The target is Coenzyme Q-binding protein COQ10 START domain-containing protein, from unclassified Deltaproteobacteria.

Target sequence: MPRSVQTFEVFCSPADFQTVVLDVEKFGDFMDEVVSATIDEQTEDTLIASFVTETNIGGMQLKTEYTTKYTIKPGEVTWTLVSSPTLTKNEGRWLIEAGDDDDEAKVTYELELATNMPIPEPMQTLITDQLVKELADSFRNRAEELFG

Starting minibinder sequence: GLKKYSEPYKDEEGQKEYLYKILKYIAEEYGKGKYKNIRDIVEDVRKQVPKENKDFVNKFLDSFEKVIDKYGDDKEKMKQLFALLNIVQ

The two are predicted to dock like this:
Amino acid sequence: MPRSVQTFEVFCSPADFQTVVLDVEKFGDFMDEVVSATIDEQTEDTLIASFVTETNIGGMQLKTEYTTKYTIKPGEVTWTLVSSPTLTKNEGRWLIEAGDDDDEAKVTYELELATNMPIPEPMQTLITDQLVKELADSFRNRAEELFG
Amino acid sequence: GLKKYSEPYKDEEGQKEYLYKILKYIAEEYGKGKYKNIRDIVEDVRKQVPKENKDFVNKFLDSFEKVIDKYGDDKEKMKQLFALLNIVQ
């Protein structure tokens, strides 16, 4: 299945944007669905984090749990799934490049998800395409709030 | 309702946004419990969709009904499906 991809510009430096996407314990400050985000292990070039997300839709409580391993390079953050009771794949990439000047970045966000519950590929692609758009907006807005 | 989702969409991006809103609407109506059968929610969506959007929406809903055929009577599995809408990285 191809990855969902979003490319956008953000009014902050590449280094500042990378700081935002790696500050996982603060994700709940700007994404209401994040109930907890905990760094389990961290080195200079890796980060393992555990997430609990939860929302209420129509009175129905929707919860997801997963642990993710990030690999970190200047201008590039990738991740893979460590474990989840329901996800079988959570993979992606932030590619963070210089924009037109020092206070601007060009960002490419890639995501691929799979669950232990087989769903038709068009539905899976729809969900990840829209998640990438919504998450890109959230991170762009957060970065510009902090550094813009 | 679906009133704000009635605009015609000519490009693929707009169609995806519309379908995603439909998926969220189905999840909302399912959670409210007004319908005993999720198929009734899907049928209601088919009736509400304007003529110019029916082709791509019905195609998506046909695909979604394959999920309903397998899991539609299992509330915990349907919640698991809708919880995919909450993933962050």
């Amino acid at each position: 299945m191809p990855r969902s991809v979003q490319t956008f510009e953000v009014f902050c430096s590449p280094a500042d944007f990378q700081t935002v996407v790696l500050d996982v314990e603060k994700f709940g400050d700007f994404m209401d669905e994040v109930v907890s985000a905990t760094i389990d292990e961290q080195t200079e070039d890796t980060l393992i984090a555990s997430f609990v997300t939860e929302t209420n839709i129509g009175g129905m409580q929707l919860k997801t749990e997963y642990t993710t391993k990030y690999t970190i390079k200047p201008g590039e953050v990738t991740w893979t799934l460590v474990s989840s009771p329901t996800l079988t794949k959570n993979e992606g990439r932030w590619l963070i490049e210089a924009g037109d000047d020092d206070d601007e970045a060009k960002v490419t966000y890639e995501l691929e998800l799979a669950t232990n519950m087989p769903i038709p590929e068009p539905m899976q692609t729809l969900i990840t395409d829209q998640l990438v758009k919504e998450l890109a907006d959230s991170f762009r807005n957060r970065a510009e709030e902090l550094f813009g | 309702g679906l009133k704000k989702y009635s605009e015609p969409y000519k490009d693929e991006e707009g169609q995806k946004e519309y379908l995603y809103k439909i998926l969220k609407y189905i999840a909302e109506e399912y959670g409210k419990g007004k319908y005993k059968n999720i198929r009734d929610i899907v049928e209601d969506v088919r009736k509400q969709v304007p003529k110019e959007n029916k082709d791509f929406v019905n195609k998506f809903l046909d695909s979604f009904e394959k999920v309903i055929d397998k899991y539609g009577d299992d509330k915990e599995k349907m919640k698991q499906l809708f919880a995919l809408l909450n993933i962050v990285q």

Every structure and outcome here is computed, and none comes from a measurement.

What does S63D/N86Y do to the binder's affinity for the target? Predicted affinity increases, and this candidate replaces the starting design as the reference. In the binder's fourth helix, Asn86 hydrogen-bonds with target Thr53 and Leu62; Tyr86 gives up those bonds and lies against target Thr55, Ile57 and Leu62, a largely nonpolar strand surface that plausibly suits a ring. In the third helix, Asp63 meets target Pro120 more fully than serine does. The mutations arrive together, so neither can claim the gain alone.

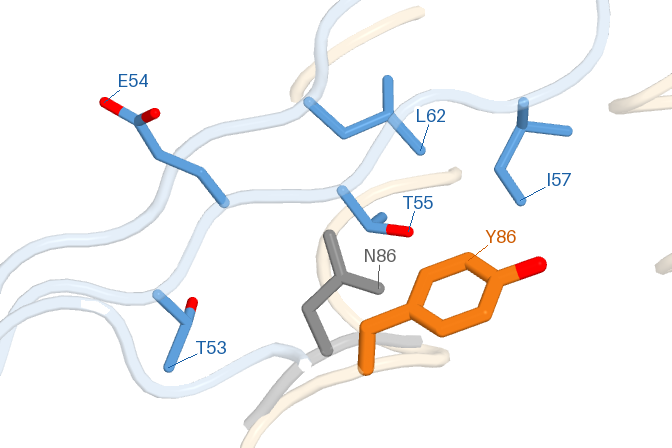
N86Y, with the old side chain in gray, the new one in orange, and target Thr53, Glu54, Thr55, Ile57 and Leu62 in blue. These views use one predicted model apiece and draw its polar contacts as dashes; the discussion ignores those that don't recur across predictions.

Will Y86T/Q89M let the binder engage the target more strongly? No, it is predicted to bind about as strongly, and the reference stays. Binder Thr86 loses target Ile57 and Leu62 but hydrogen-bonds with Thr53 and Thr64. At the binder's tip, Met89 replaces a polar side chain and reaches a hydrophobic cluster that includes target Val21, Phe27, Trp94 and Phe139. A gain at one position may offset a loss at the other.

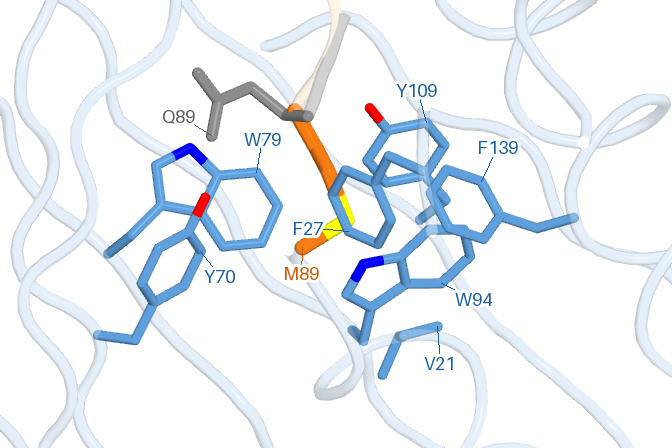
Q89M among target Val21, Phe27, Tyr70, Trp79, Trp94, Tyr109 and Phe139.

Is Y20F affinity-enhancing, affinity-reducing or neutral? It is predicted to be affinity-enhancing, and it joins the reference. In the binder's first helix, Tyr20 contacts target Gln130 and hydrogen-bonds to Glu134. Without the hydroxyl, the ring keeps Gln130 but leaves Glu134 for Ile127. Nonpolar contact with this target helix seems to be worth more than the hydrogen bond.

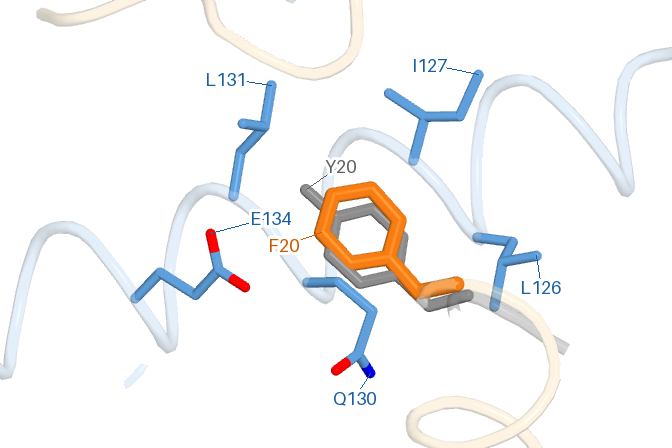
Y20F beside target Leu126, Ile127, Gln130, Leu131 and Glu134.

Which word fits the binding of F20Y/F82L, stronger or weaker? Weaker, by a large predicted margin, so both mutations are dropped. Binder Tyr20 returns from target Ile127 to Glu134, undoing the previous improvement. In the fourth helix, Leu82 only grazes target Met60 and Leu62, which Phe82 covers. The reversal probably explains part of the loss, and the smaller side chain at 82 may add to it.

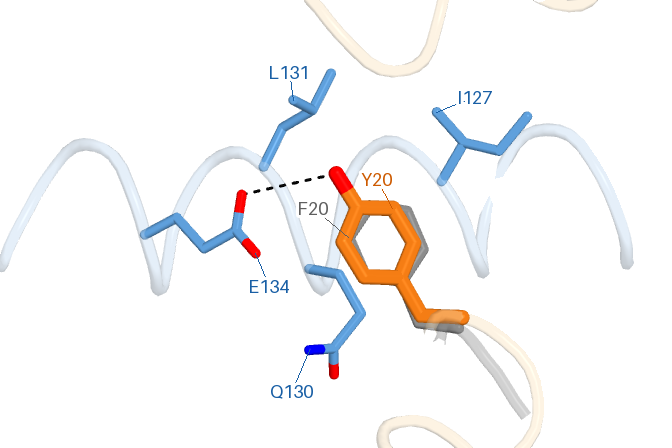
F20Y beside target Ile127, Gln130, Leu131 and Glu134.

How does affinity respond to D63Y/L84N? The prediction shows no discernible effect, and the reference holds. Binder Tyr63 rests against target Pro120 and Pro122, whereas Asp63 makes only light contact in this region. Binder Asn84 loosens the contact that leucine has with target Thr115. Better packing in one place may balance poorer packing in the other.

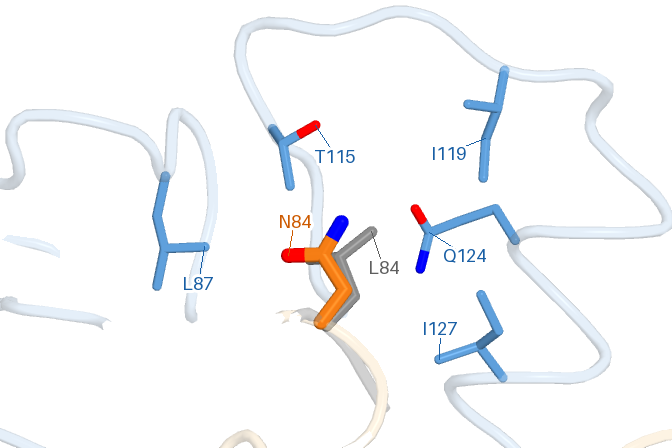
L84N near target Leu87, Thr115, Ile119, Gln124 and Ile127.

Does F60L/F64V give the binder a firmer hold? Yes, modelled binding is stronger, and this candidate becomes the reference. Both side chains sit in the binder's third helix, and both shrink while staying hydrophobic. Leu60 keeps target Leu126 but releases Met123, which Val64 still touches. Binder Asp63 now meets target Met123, and binder Lys66 meets target Pro120. Less bulk may let the helix settle better, though the two mutations' shares cannot be separated.

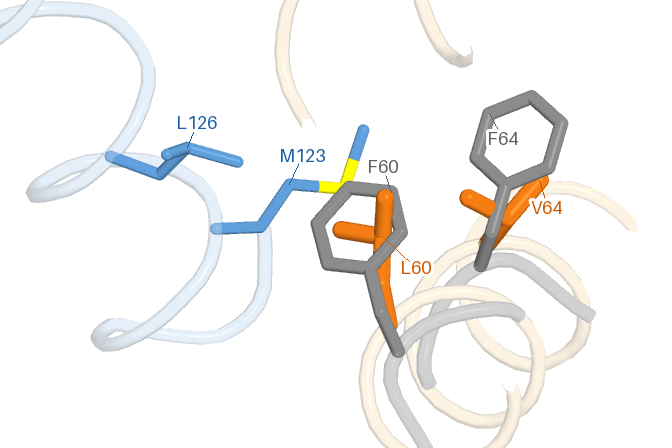
F60L/F64V with target Met123 and Leu126.

How would you classify G14A/E28A: enhancing, reducing or neutral? Neutral for predicted affinity, so it is not kept. Binder position 14, in the first helix, has no lasting target contact as either glycine or alanine. Farther along, Ala28 loses most of the contact that Glu28 makes with target Ile57, apparently at little cost.

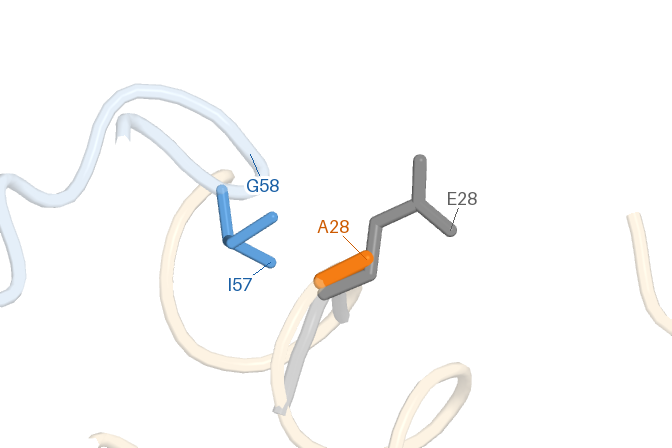
E28A near target Ile57 and Gly58.

Is binding stronger or weaker with L81F? Neither; it is computed to be about equal, and leucine stays. In the binder's fourth helix, Leu81 touches target Met117, and phenylalanine extends to Ile119 and Met123 as well. But binder Val67 loses target Met123, and binder Leu60 shifts from target Leu126 to Met123. The ring seems to redistribute the packing without improving it.

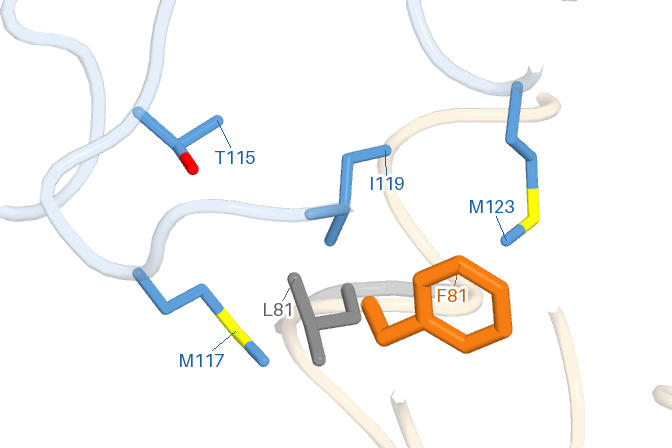
L81F with target Thr115, Met117, Ile119 and Met123.

What effect does D73N have on affinity? None is discernible in the prediction, and the reference is unchanged. This binder loop position makes no sustained contact with the target before or after, so removing its charge presumably matters little to the interface.

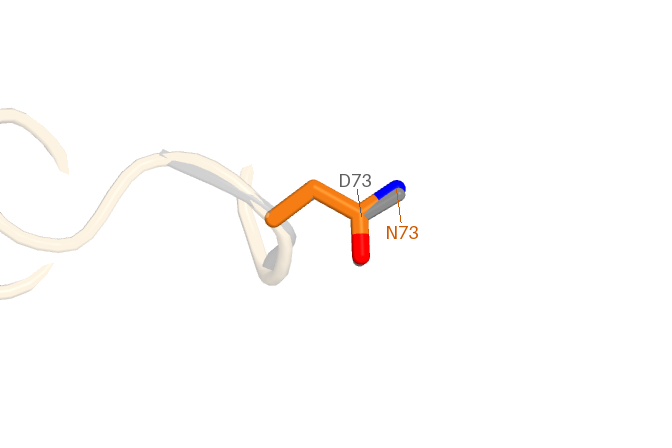
D73N, with no target residue close enough to be drawn.

Will L81F/Q89V make the binder grip more tightly? No, the expected strength is about the same, and neither mutation is adopted. Binder Phe81 again spans target Met117, Ile119 and Met123, while binder Val64 and Val67 lose that last methionine. At the tip, Val89 gives up glutamine's hydrogen bonds to target Tyr70, Asn90 and Tyr109 and gains contact with Tyr66 and Leu113. Both changes look like even trades.

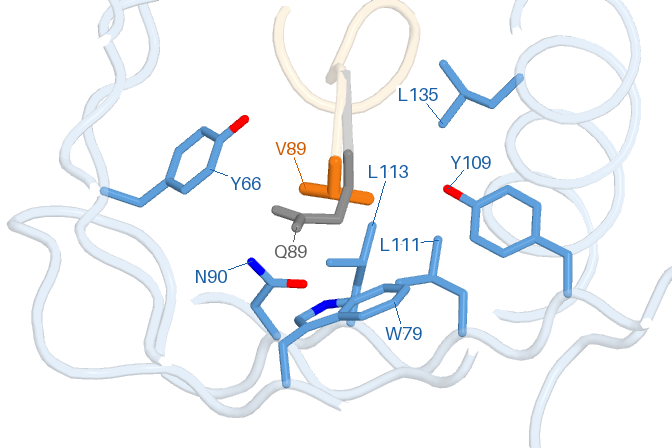
Q89V among target Tyr66, Trp79, Asn90, Tyr109, Leu111 and Leu113.

Does K16E/Q80E count as enhancing, reducing or neutral? Its computed effect on affinity is neutral, so the reference stands. In the binder's first helix, Glu16 still touches target Leu126, but the lysine's salt bridge to target Asp129 gives way to neighbouring negative charges. Binder Glu17 also loses its bridge to target Lys133, and binder Glu80 keeps target Thr86 but not Met117. You might expect a penalty; new contacts elsewhere, including a hydrogen bond from binder Lys79 to the backbone of target Gln61, may compensate.

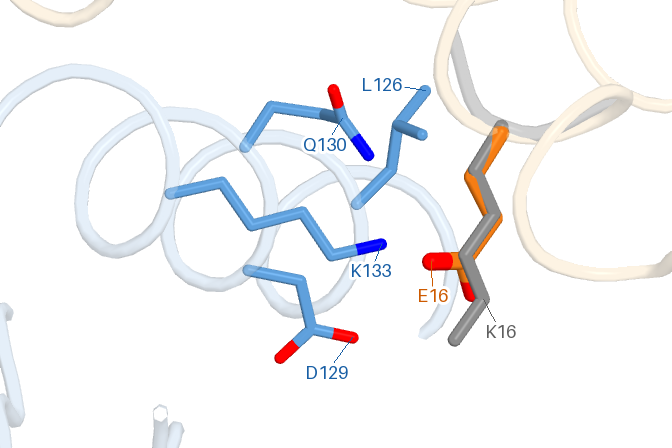
K16E beside target Leu126, Asp129, Gln130 and Lys133.

Stronger or weaker: which would you pick for I87L? Neither, as predicted binding is about equal, and isoleucine is retained. In the binder's tail, both isomers contact target Thr64, Leu87 and Leu113, and leucine adds Tyr66. The site appears to accept either hydrophobic shape.

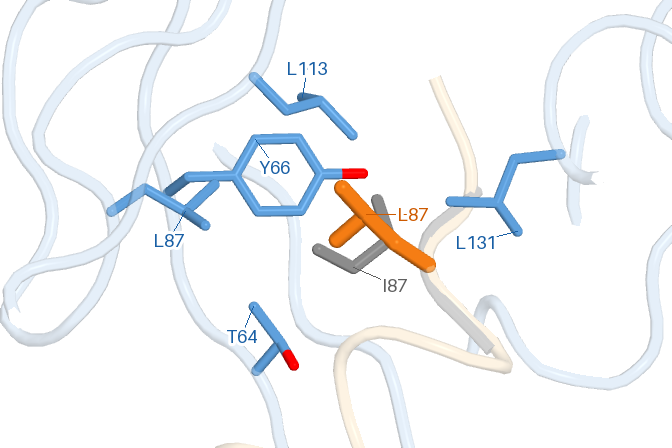
I87L among target Thr64, Tyr66, Leu87, Leu113 and Leu131.

How does L19M affect affinity? Modelled affinity shows no clear change, and the mutation is left behind. Leucine and methionine both lean on target Leu126 from the binder's first helix, so one nonpolar side chain seems to do the job of the other.

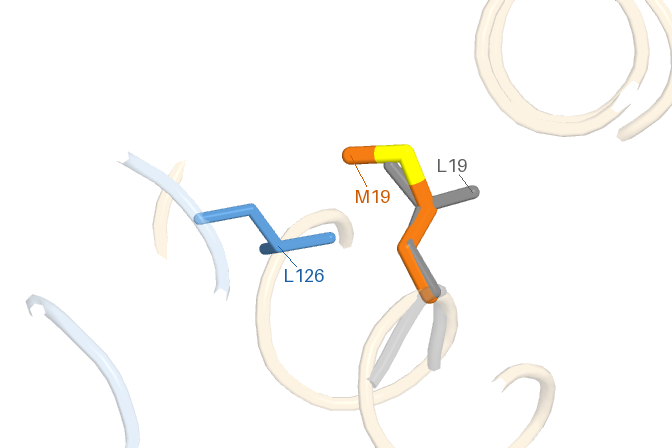
L19M beside target Leu126.

Can F82W/L85Q make the binder engage more strongly? No, it is predicted to engage less strongly, and the reference remains. Binder Trp82 keeps target Leu62 and adds Met60, while binder Gln85 touches target Ile127 as leucine does. These contacts alone do not explain the loss. A polar amide against isoleucine may be costly, or tryptophan may fit poorly.

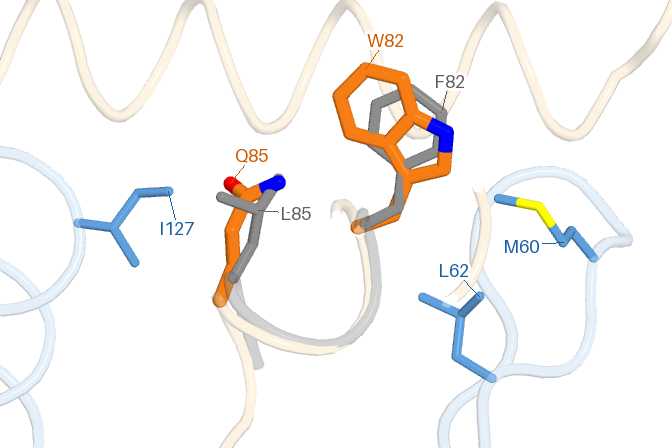
F82W/L85Q with target Met60, Leu62 and Ile127.

Where does Q89V fall on its own: enhancing, reducing or neutral? It is neutral in predicted affinity, and glutamine stays. The binder's last residue again exchanges its hydrogen bonds and its contact with target Trp79 for target Tyr66 and Leu113, while remaining against Asn90 and Leu111. With no second mutation involved, this suggests that the polar and nonpolar arrangements serve about equally well.

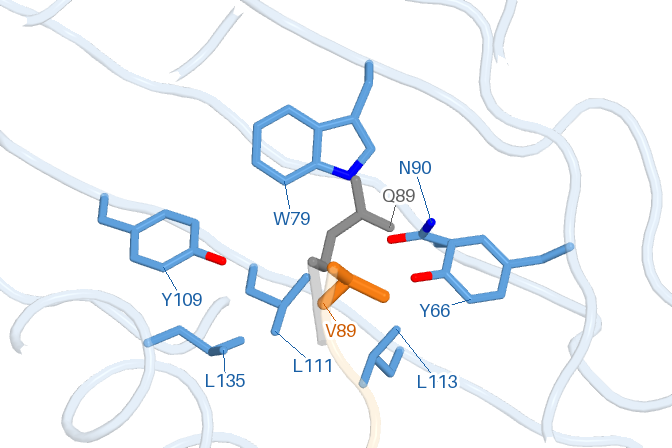
Q89V with target Tyr66, Trp79, Asn90, Tyr109, Leu111 and Leu113.

Would you call the binding of A27Y/K66R stronger or weaker? Much weaker in the prediction, so the candidate is set aside. In the binder's first helix, Ala27 only brushes target Ile57 and Met60, while Tyr27 presses against both and against Leu62. Yet binder Lys32 loses its contact and backbone hydrogen bond with target Gly58, suggesting that the ring pushes this target loop away. Binder Arg66 also has less contact with target Pro120 than lysine does, so either mutation could contribute.

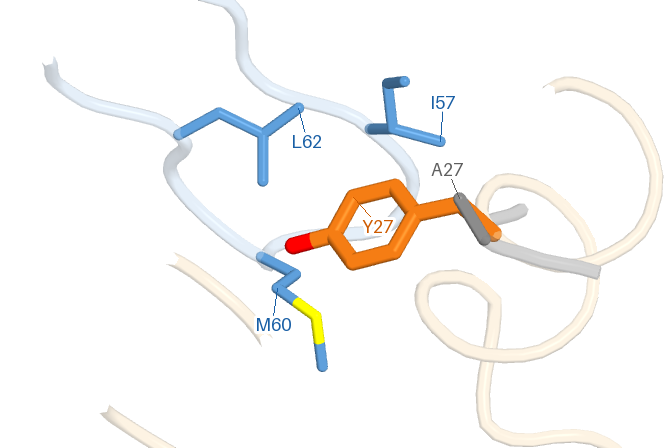
A27Y beside target Ile57, Met60 and Leu62.

What happens to affinity with E17N/K77E? No discernible change is predicted, and the reference is kept. Binder Asn17 loses the glutamate's salt bridge to target Lys133 and only skims Gln130. In the fourth helix, Glu77 touches target Met117 just as lysine does. Neither original charge appears essential.

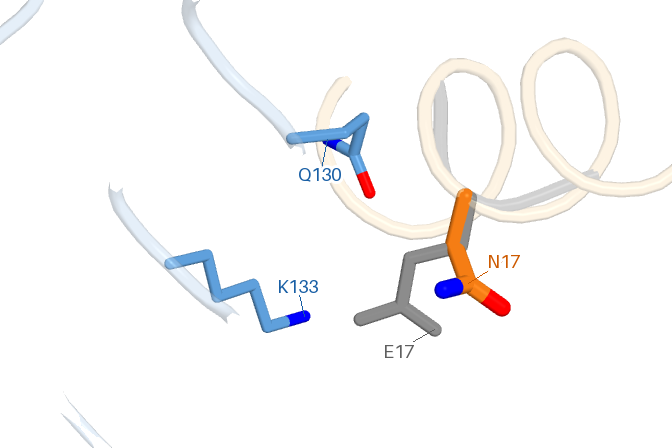
E17N near target Gln130 and Lys133.

Which design comes out best overall? It is the one carrying Y20F/F60L/S63D/F64V/N86Y, which is predicted to bind far better than the start and has a confidently modelled interface.

Final sequence: GLKKYSEPYKDEEGQKEYLFKILKYIAEEYGKGKYKNIRDIVEDVRKQVPKENKDFVNKLLDDVEKVIDKYGDDKEKMKQLFALLYIVQ

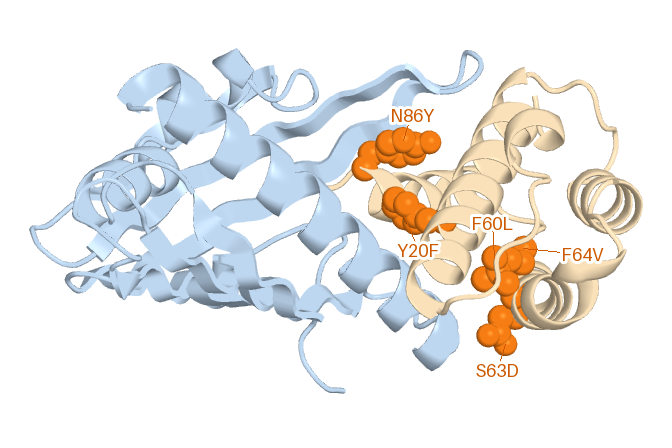
The final complex, with the target in pale blue, the binder in pale orange and the side chains that differ from the start as orange spheres.

So what does this target want from a binder? The predictions favor well-sized hydrophobic side chains along the target helix bearing Met123, Leu126 and Ile127. On the binder, that means phenylalanine over tyrosine at 20, the smaller pair Leu60 and Val64, and nonpolar support from Leu19, Leu23 and Leu85. Against target Thr55, Ile57 and Leu62, the favored design places binder Phe82 and Tyr86, the latter having gained only in company with Asp63. The binder's tail holds a further surface through hydrophobic residues at 87 and 88, with either glutamine or valine at 89. The salt bridges from binder 16 and 17 appear negotiable, and extra bulk at 81 brings no predicted benefit.

And what should a binder avoid? The predictions disfavor a hydroxyl on the ring at binder position 20, especially together with leucine at 82. They also disfavor the pairs F82W/L85Q and A27Y/K66R. The cautious reading is to keep phenylalanine at 82, a nonpolar residue at 85, a small one at 27 and lysine at 66, and to preserve the backbone hydrogen bond between binder Lys32 and target Gly58.